An arginine flanked by glutamates marks this site on the target, a cupin type-2 domain-containing protein from Dietzia. A tyrosine and a glycine-rich loop lie alongside it. The binder is a nanobody, numbered sequentially along its chain rather than by an antibody scheme. All structures and binding effects here are computed, and none has been measured.

Target sequence: MTFREITIEPGAGTGEHCHYGQLIAVVEQGELTHYADIHPGGVHVYSAGESIIEGAGYPHEGRNEGDEDVVLMVTYVIPEGKPLAETDLANCDH

Starting nanobody: EVQLQESGGGLVQAGGSLRLSCAASGSISSFSMMGWYRQAPGKQREVVAVIYSSGRIIYVDSVKGRFTISRDNAKNTVYLQMNSLKPEDTAVYYCNVLPKEWLSKDEWGKGTLVTVSS

The predicted pose of the binder on its target:
């Protein structure tokens, strides 16, 4: 398991990517706008105190479309030898 | 940095159509996401439609089936075809682009006003 704190400034985003395992995050501060086909309507906003579970394979993006920093406390449960994020979308589910 | 210029806004009757264009002043072939947002008076800015470099497209439910986003990479331009317009679609429409680079800031256009009369 790998733990990260991620800060996303207003107007920034993660870029579209997927994971080879599960990602579990808690929004510590701000609101994360999450773009993924798993959401009804393709987008969901996570507020401070909410948890995000990202399953393996599907492409998604997190953006800060608000006015304050988004702070995420992230745990990656990724297979040994795989990167924490995959940015070559040919390797993601379609 | 990239500068964005929206056009195509205006006044239209309910049920009508408009086509918005967003021309970029520089190279945008490497953007991860391009899209349209809108802000009605007294409301928060909301996503309308976005298109990823992968070709994946997301629409907010209220416009799905009525609006179509597209892009022309050769012209560095993003389009929003808005059909079956409703008074609740009245807003300033903003173009937005996001670089592929991790945690890079997006860029906004200045906006174009769309007014849909009943």

Step 1. What happens when M33R and S104A are made together? Binder M33, in CDR1, rests against target Y35 and R63, while S104, in CDR3, only grazes the target loop at G11 to G13.

Result: The pair is predicted to strengthen binding, and both mutations enter the running best. R33 keeps the methionine's contacts and adds salt bridges to target E61 and E65, which may outweigh repulsion from target R63. A104 remains peripheral, though this step alone cannot divide the credit.

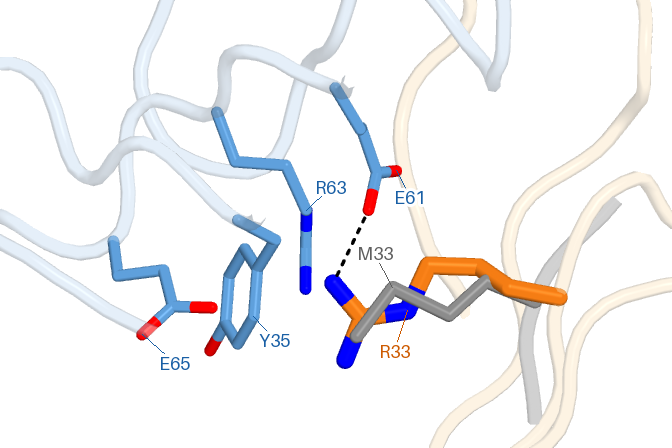
M33R near target Y35, E61, R63 and E65, with the old side chain gray, the new one orange and target residues blue. Here and below, any dashes link polar atoms that lie close in one sampled model; the text counts only contacts that most of the models share.

Step 2. How does R56Y fare? This CDR2 arginine forms salt bridges with target E16 and D37.

Result: Predicted affinity falls, so R56 stays. The tyrosine lies against target D37 and hydrogen-bonds to its side chain and backbone, but leaves E16 unengaged. Holding both acids probably matters.

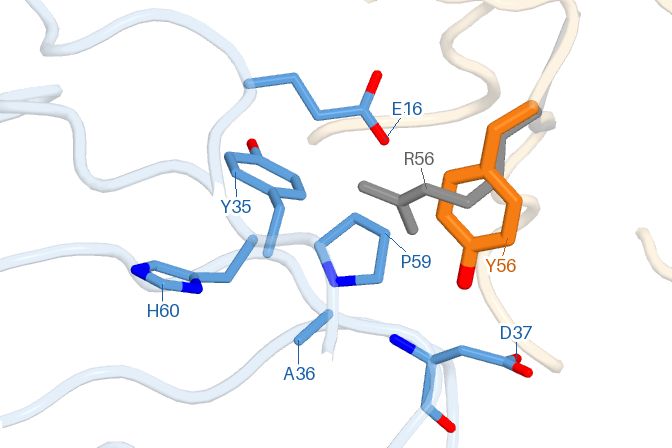
R56Y beside target E16, Y35 and D37.

Step 3. What do Y52R and L98I do together? Y52, in CDR2, leans on target E16 and E61 and hydrogen-bonds to the latter, while L98, in CDR3, touches target G13.

Result: Binding is predicted to weaken greatly, and both are dropped. The variant cannot be placed reliably on the target, so there are no contacts to show which mutation is responsible.

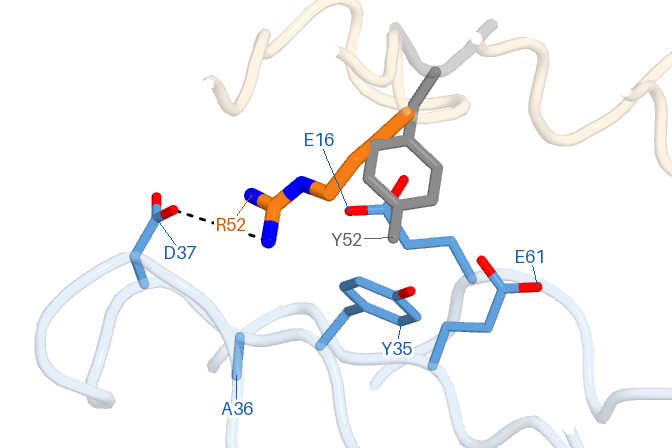
Y52R near target E16, D37 and E61.

Step 4. What if L98E puts an acid in place of the CDR3 leucine that touches target G13?

Result: Predicted affinity rises, and E98 joins the running best. It forms a salt bridge with target R63 and a hydrogen bond to the backbone of target G15. These seem to repay both its closeness to target E61 and the hydrogen bonds to R63 that binder Y37 and N96 give up.

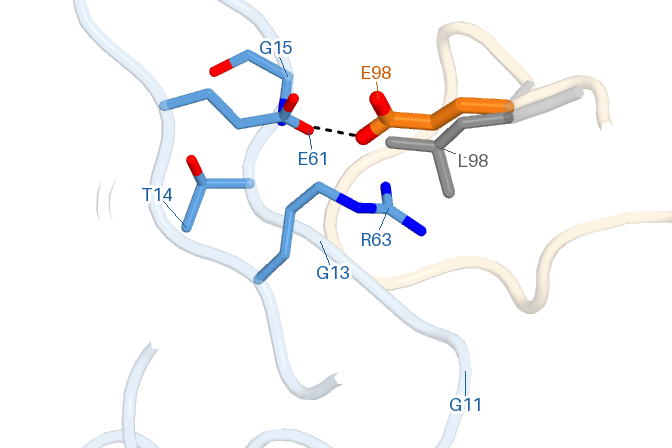
L98E among target G13, G15, E61 and R63.

Step 5. How does E98M fare, replacing the glutamate that holds target R63 and the G15 backbone?

Result: Predicted affinity falls sharply, and E98 is kept. Methionine settles against target G13 and T14 but makes neither polar link, and binder R33 loses its salt bridge to target E65. Nonpolar contact appears to be a poor substitute here.

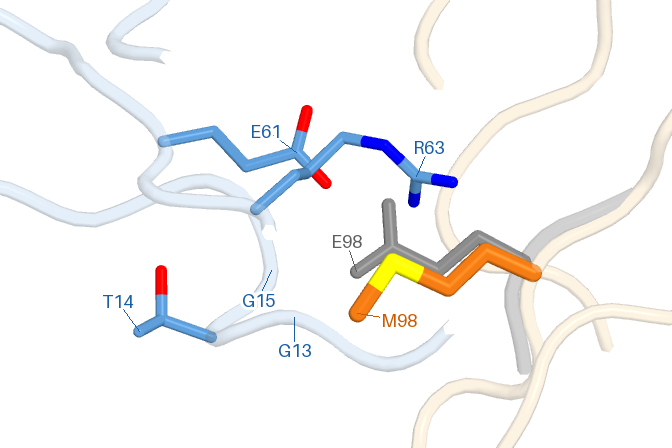
E98M with target G13, T14, G15 and R63.

Step 6. What comes of F31I, at a CDR1 position with no lasting contact with the target?

Result: Predicted binding is essentially unchanged, and the running best retains F31. Isoleucine does not engage the target either, which probably explains the indifference despite small shifts in packing elsewhere.

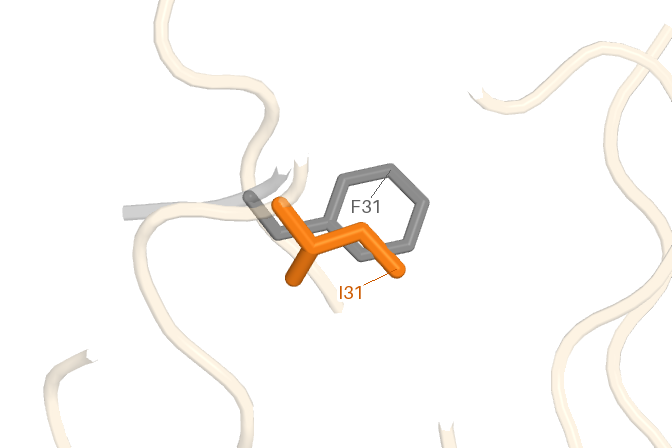
F31I, with no target residue near enough to draw.

Step 7. What about Y52K with D106S? Binder Y52 sits against target E16 and E61. D106, in CDR3, forms a salt bridge with target R63 and a backbone hydrogen bond with target G11.

Result: The pair is predicted to weaken binding severely and is set aside. No dependable bound structure emerges. Losing the ring's packing, the aspartate's charge or both could be the cause.

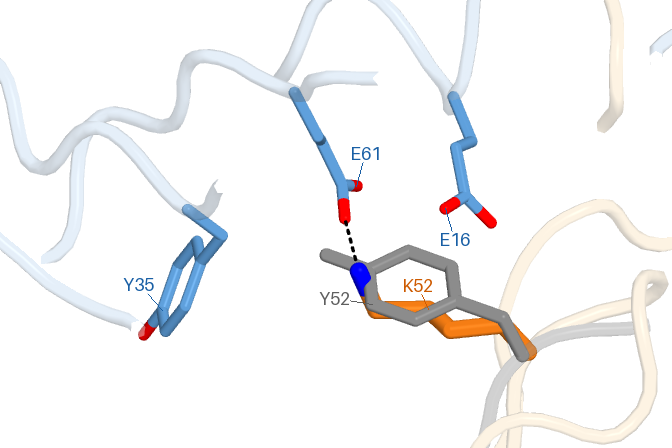
Y52K beside target E16, Y35 and E61.

Step 8. What does the charge reversal R33D do? Binder R33 lies against target Y35 and R63 and pairs with target E61 and E65.

Result: There is a large fall in predicted affinity, so R33 remains. The complex is too uncertain to read, but an aspartate would plausibly be repelled by the glutamates that attract arginine.

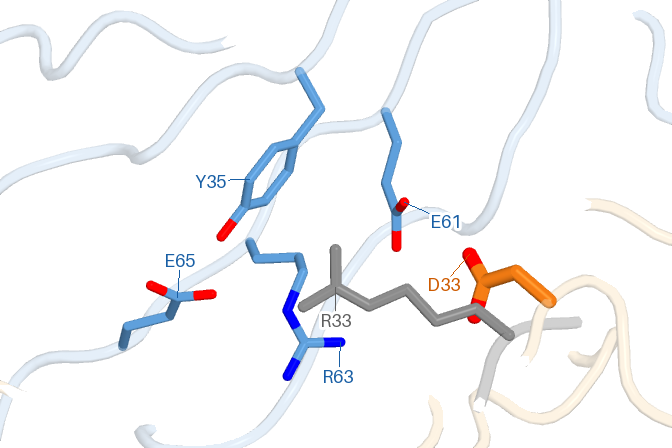
R33D among target Y35, E61, R63 and E65.

Step 9. How does CDR2 respond to Y52N with R56H? Y52 contacts target E16 and E61, and R56 bridges target E16 and D37.

Result: Predicted binding is far weaker, and the running best stands. With no trustworthy placement of the nanobody, the loss cannot be assigned to either mutation from this step.

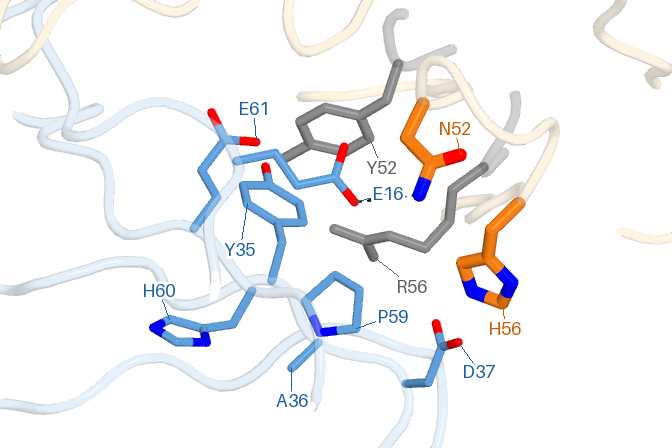
R56H and Y52N near target E16, Y35, D37 and E61.

Step 10. What follows from R33I with S54P? R33 forms salt bridges with target E61 and E65, and S54, in CDR2, hydrogen-bonds to target E16.

Result: Predicted affinity falls steeply, and neither is carried forward. How this variant would sit is unclear. Isoleucine cannot form salt bridges, and proline removes a hydroxyl while constraining the backbone, so either may contribute.

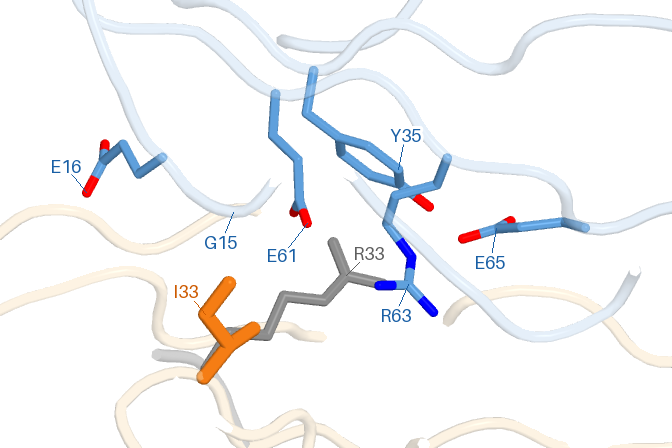
R33I, with the variant laid onto the earlier design's pose, near target Y35, E61, R63 and E65.

Step 11. What happens with I58A and L103W? I58, in CDR2, touches target Y35 and G42. L103, in CDR3, nestles against target I8 and T14 and shares a backbone hydrogen bond with target G13.

Result: Together they are predicted to weaken binding greatly, and both are discarded. A58 still reaches target Y35 and G42 and adds V43, but W103 finds no stable contact. Binder R56 also loses target D37, and E98 loses target G15. The bulky tryptophan may unseat CDR3, although its effect is not isolated.

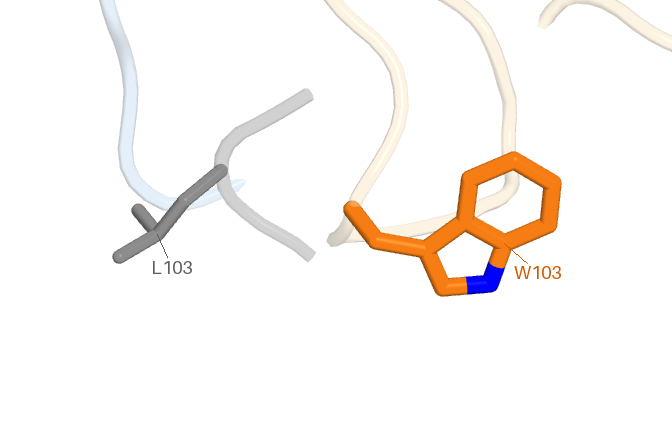
L103W, with the old binder laid onto the new pose and no target residue near enough to draw.

Step 12. What does R56H do alone, replacing the arginine paired with target E16 and D37?

Result: This mutation is predicted to strengthen binding and becomes part of the running best. Histidine hydrogen-bonds to both acids and packs against them, while binder S54 gains contact with target L89 and R33 a hydrogen bond to target Y35. A compact polar ring engaging both acids seems to suit this spot better than a long charged chain. In hindsight, suspicion in step 9 shifts toward Y52N.

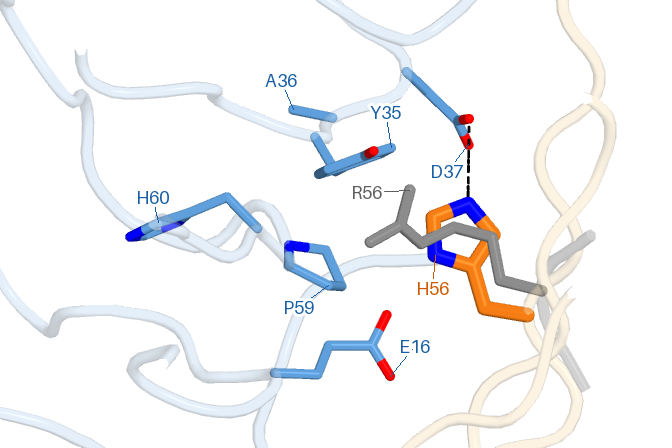
R56H beside target E16, Y35 and D37.

Step 13. How do S54D and W102G fare? S54 hydrogen-bonds to target E16 and touches L89, while W102, in CDR3, rests on target T14.

Result: Predicted affinity falls a long way, and both are rejected. D54 still touches target L89 but puts a negative charge beside E16, and G102 only brushes target G13 and T14. Repulsion and lost packing are both plausible causes.

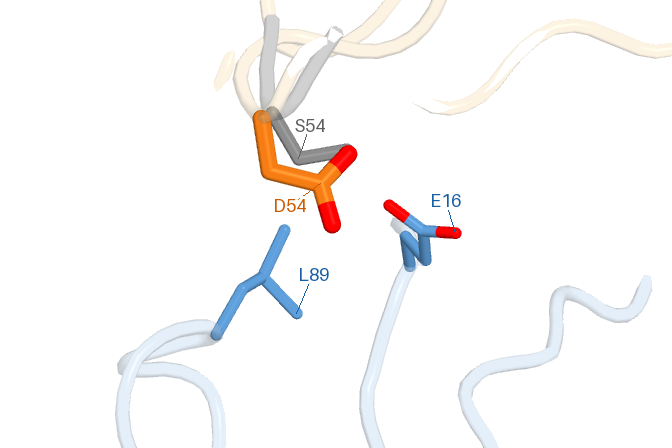
S54D with target E16 and L89.

Step 14. What is the effect of R33Y? Binder R33 now hydrogen-bonds to target Y35, besides touching R63 and pairing with E61 and E65.

Result: Binding is predicted to weaken sharply, so arginine stays. Tyrosine lies against target R63 and hydrogen-bonds to it, but the salt bridges and the contact with target Y35 disappear. A neutral ring apparently cannot replace a positive charge between the glutamates.

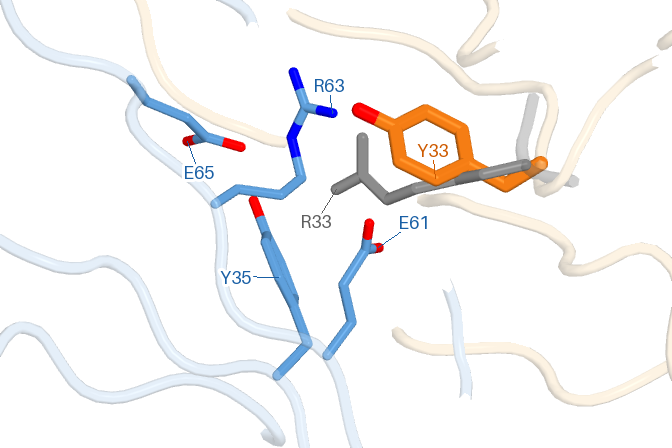
R33Y among target Y35, E61, R63 and E65.

Step 15. What if R33M restores the starting methionine alongside S54W? R33 engages target Y35, E61, R63 and E65, and S54 contacts target E16 and L89.

Result: Predicted affinity falls heavily, leaving the running best as it is. M33 touches only target R63, while W54 packs against target P59 and L89 without the hydrogen bond to E16. The lost polar contacts at either position could account for the drop.

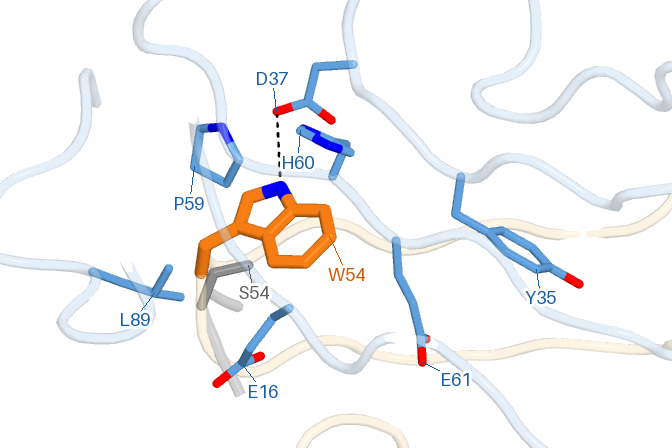
S54W, with the old binder laid onto the new pose, near target E16, P59 and L89.

Step 16. How does R33P fare, putting proline where arginine reaches target Y35, E61, R63 and E65?

Result: Proline is predicted to weaken binding greatly and is not adopted. No reliable arrangement of the complex is found. Proline lacks the charge and may also distort the backbone of CDR1.

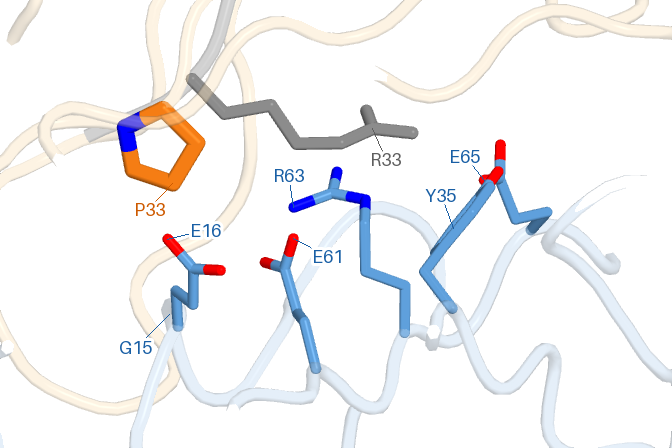
R33P near target Y35, E61, R63 and E65.

Step 17. What comes of E98Y, given the glutamate's links to target R63 and the G15 backbone?

Result: Predicted affinity falls, and E98 remains. Tyrosine lies along target A12 and G13 and hydrogen-bonds to the G13 backbone, but the salt bridge to R63 is gone. As with methionine, binder R33 also loses its bridge to target E65, suggesting that E98 supports a wider network of charges.

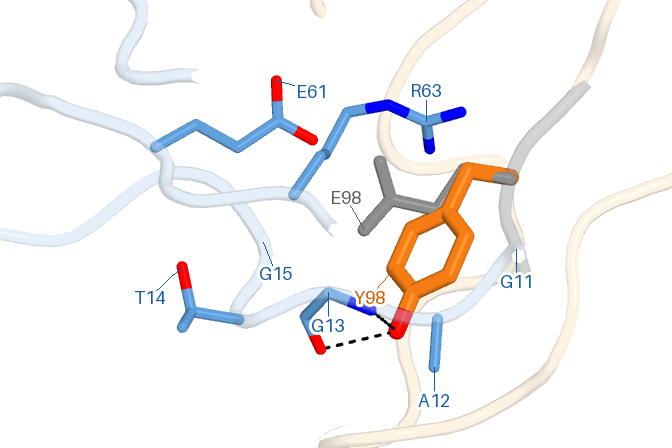
E98Y with target A12, G13, G15 and R63.

Step 18. What happens when A104S restores the serine at a CDR3 position that skims target G11 to G13?

Result: Predicted affinity holds about level, and A104 is kept. Serine makes the same marginal contact, which suggests that the gain in step 1 comes mainly from M33R.

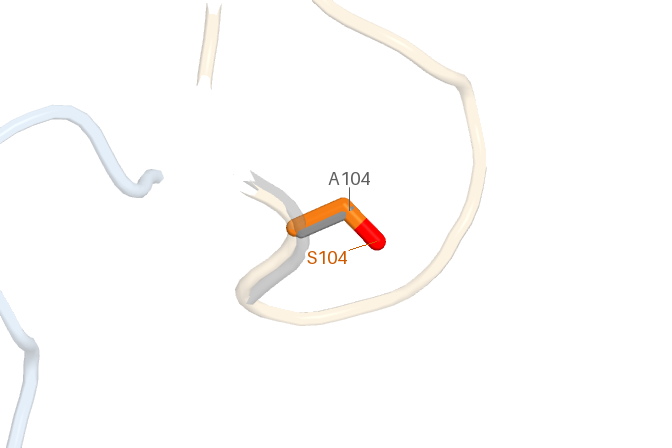
A104S, with no target residue near enough to draw.

The best design overall is the one from step 12. It carries M33R, R56H, L98E and S104A, is predicted to bind far more strongly than the start, and has a confidently modelled interface.

Final nanobody: EVQLQESGGGLVQAGGSLRLSCAASGSISSFSRMGWYRQAPGKQREVVAVIYSSGHIIYVDSVKGRFTISRDNAKNTVYLQMNSLKPEDTAVYYCNVEPKEWLAKDEWGKGTLVTVSS

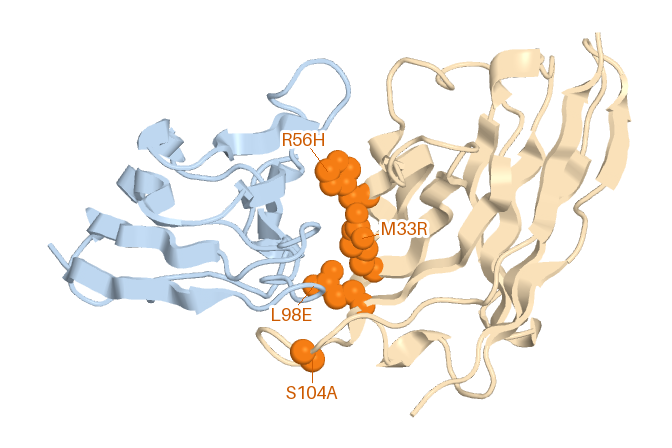
The whole final complex, with the target pale blue, the binder pale orange and side chains that differ from the start as orange spheres.

What does this target want from a binder? The predictions favor matching its cluster of charges, with arginine at binder position 33 for target E61 and E65, and glutamate at 98 for target R63 and the G15 backbone. At binder position 56 they favor a side chain that engages both target E16 and D37, with histidine ahead of arginine.

The favored design also keeps Y52 against target E16 and E61, S54 bonded to target E16, and I58 on target Y35. In CDR3, W102, L103, K105 and D106 follow the target from I8 to T14, with D106 also pairing with target R63. Support for these positions is less direct, since K105 is never mutated and the others change only in pairs.

The predictions argue against neutral or acidic residues at binder position 33, uncharged hydrophobic or aromatic ones at 98, and tyrosine at 56. More tentatively, they discourage replacing Y52, putting aspartate, proline or tryptophan at 54, and enlarging L103 to tryptophan. Binder positions 31 and 104 tolerate the mutations tried with little change in predicted affinity.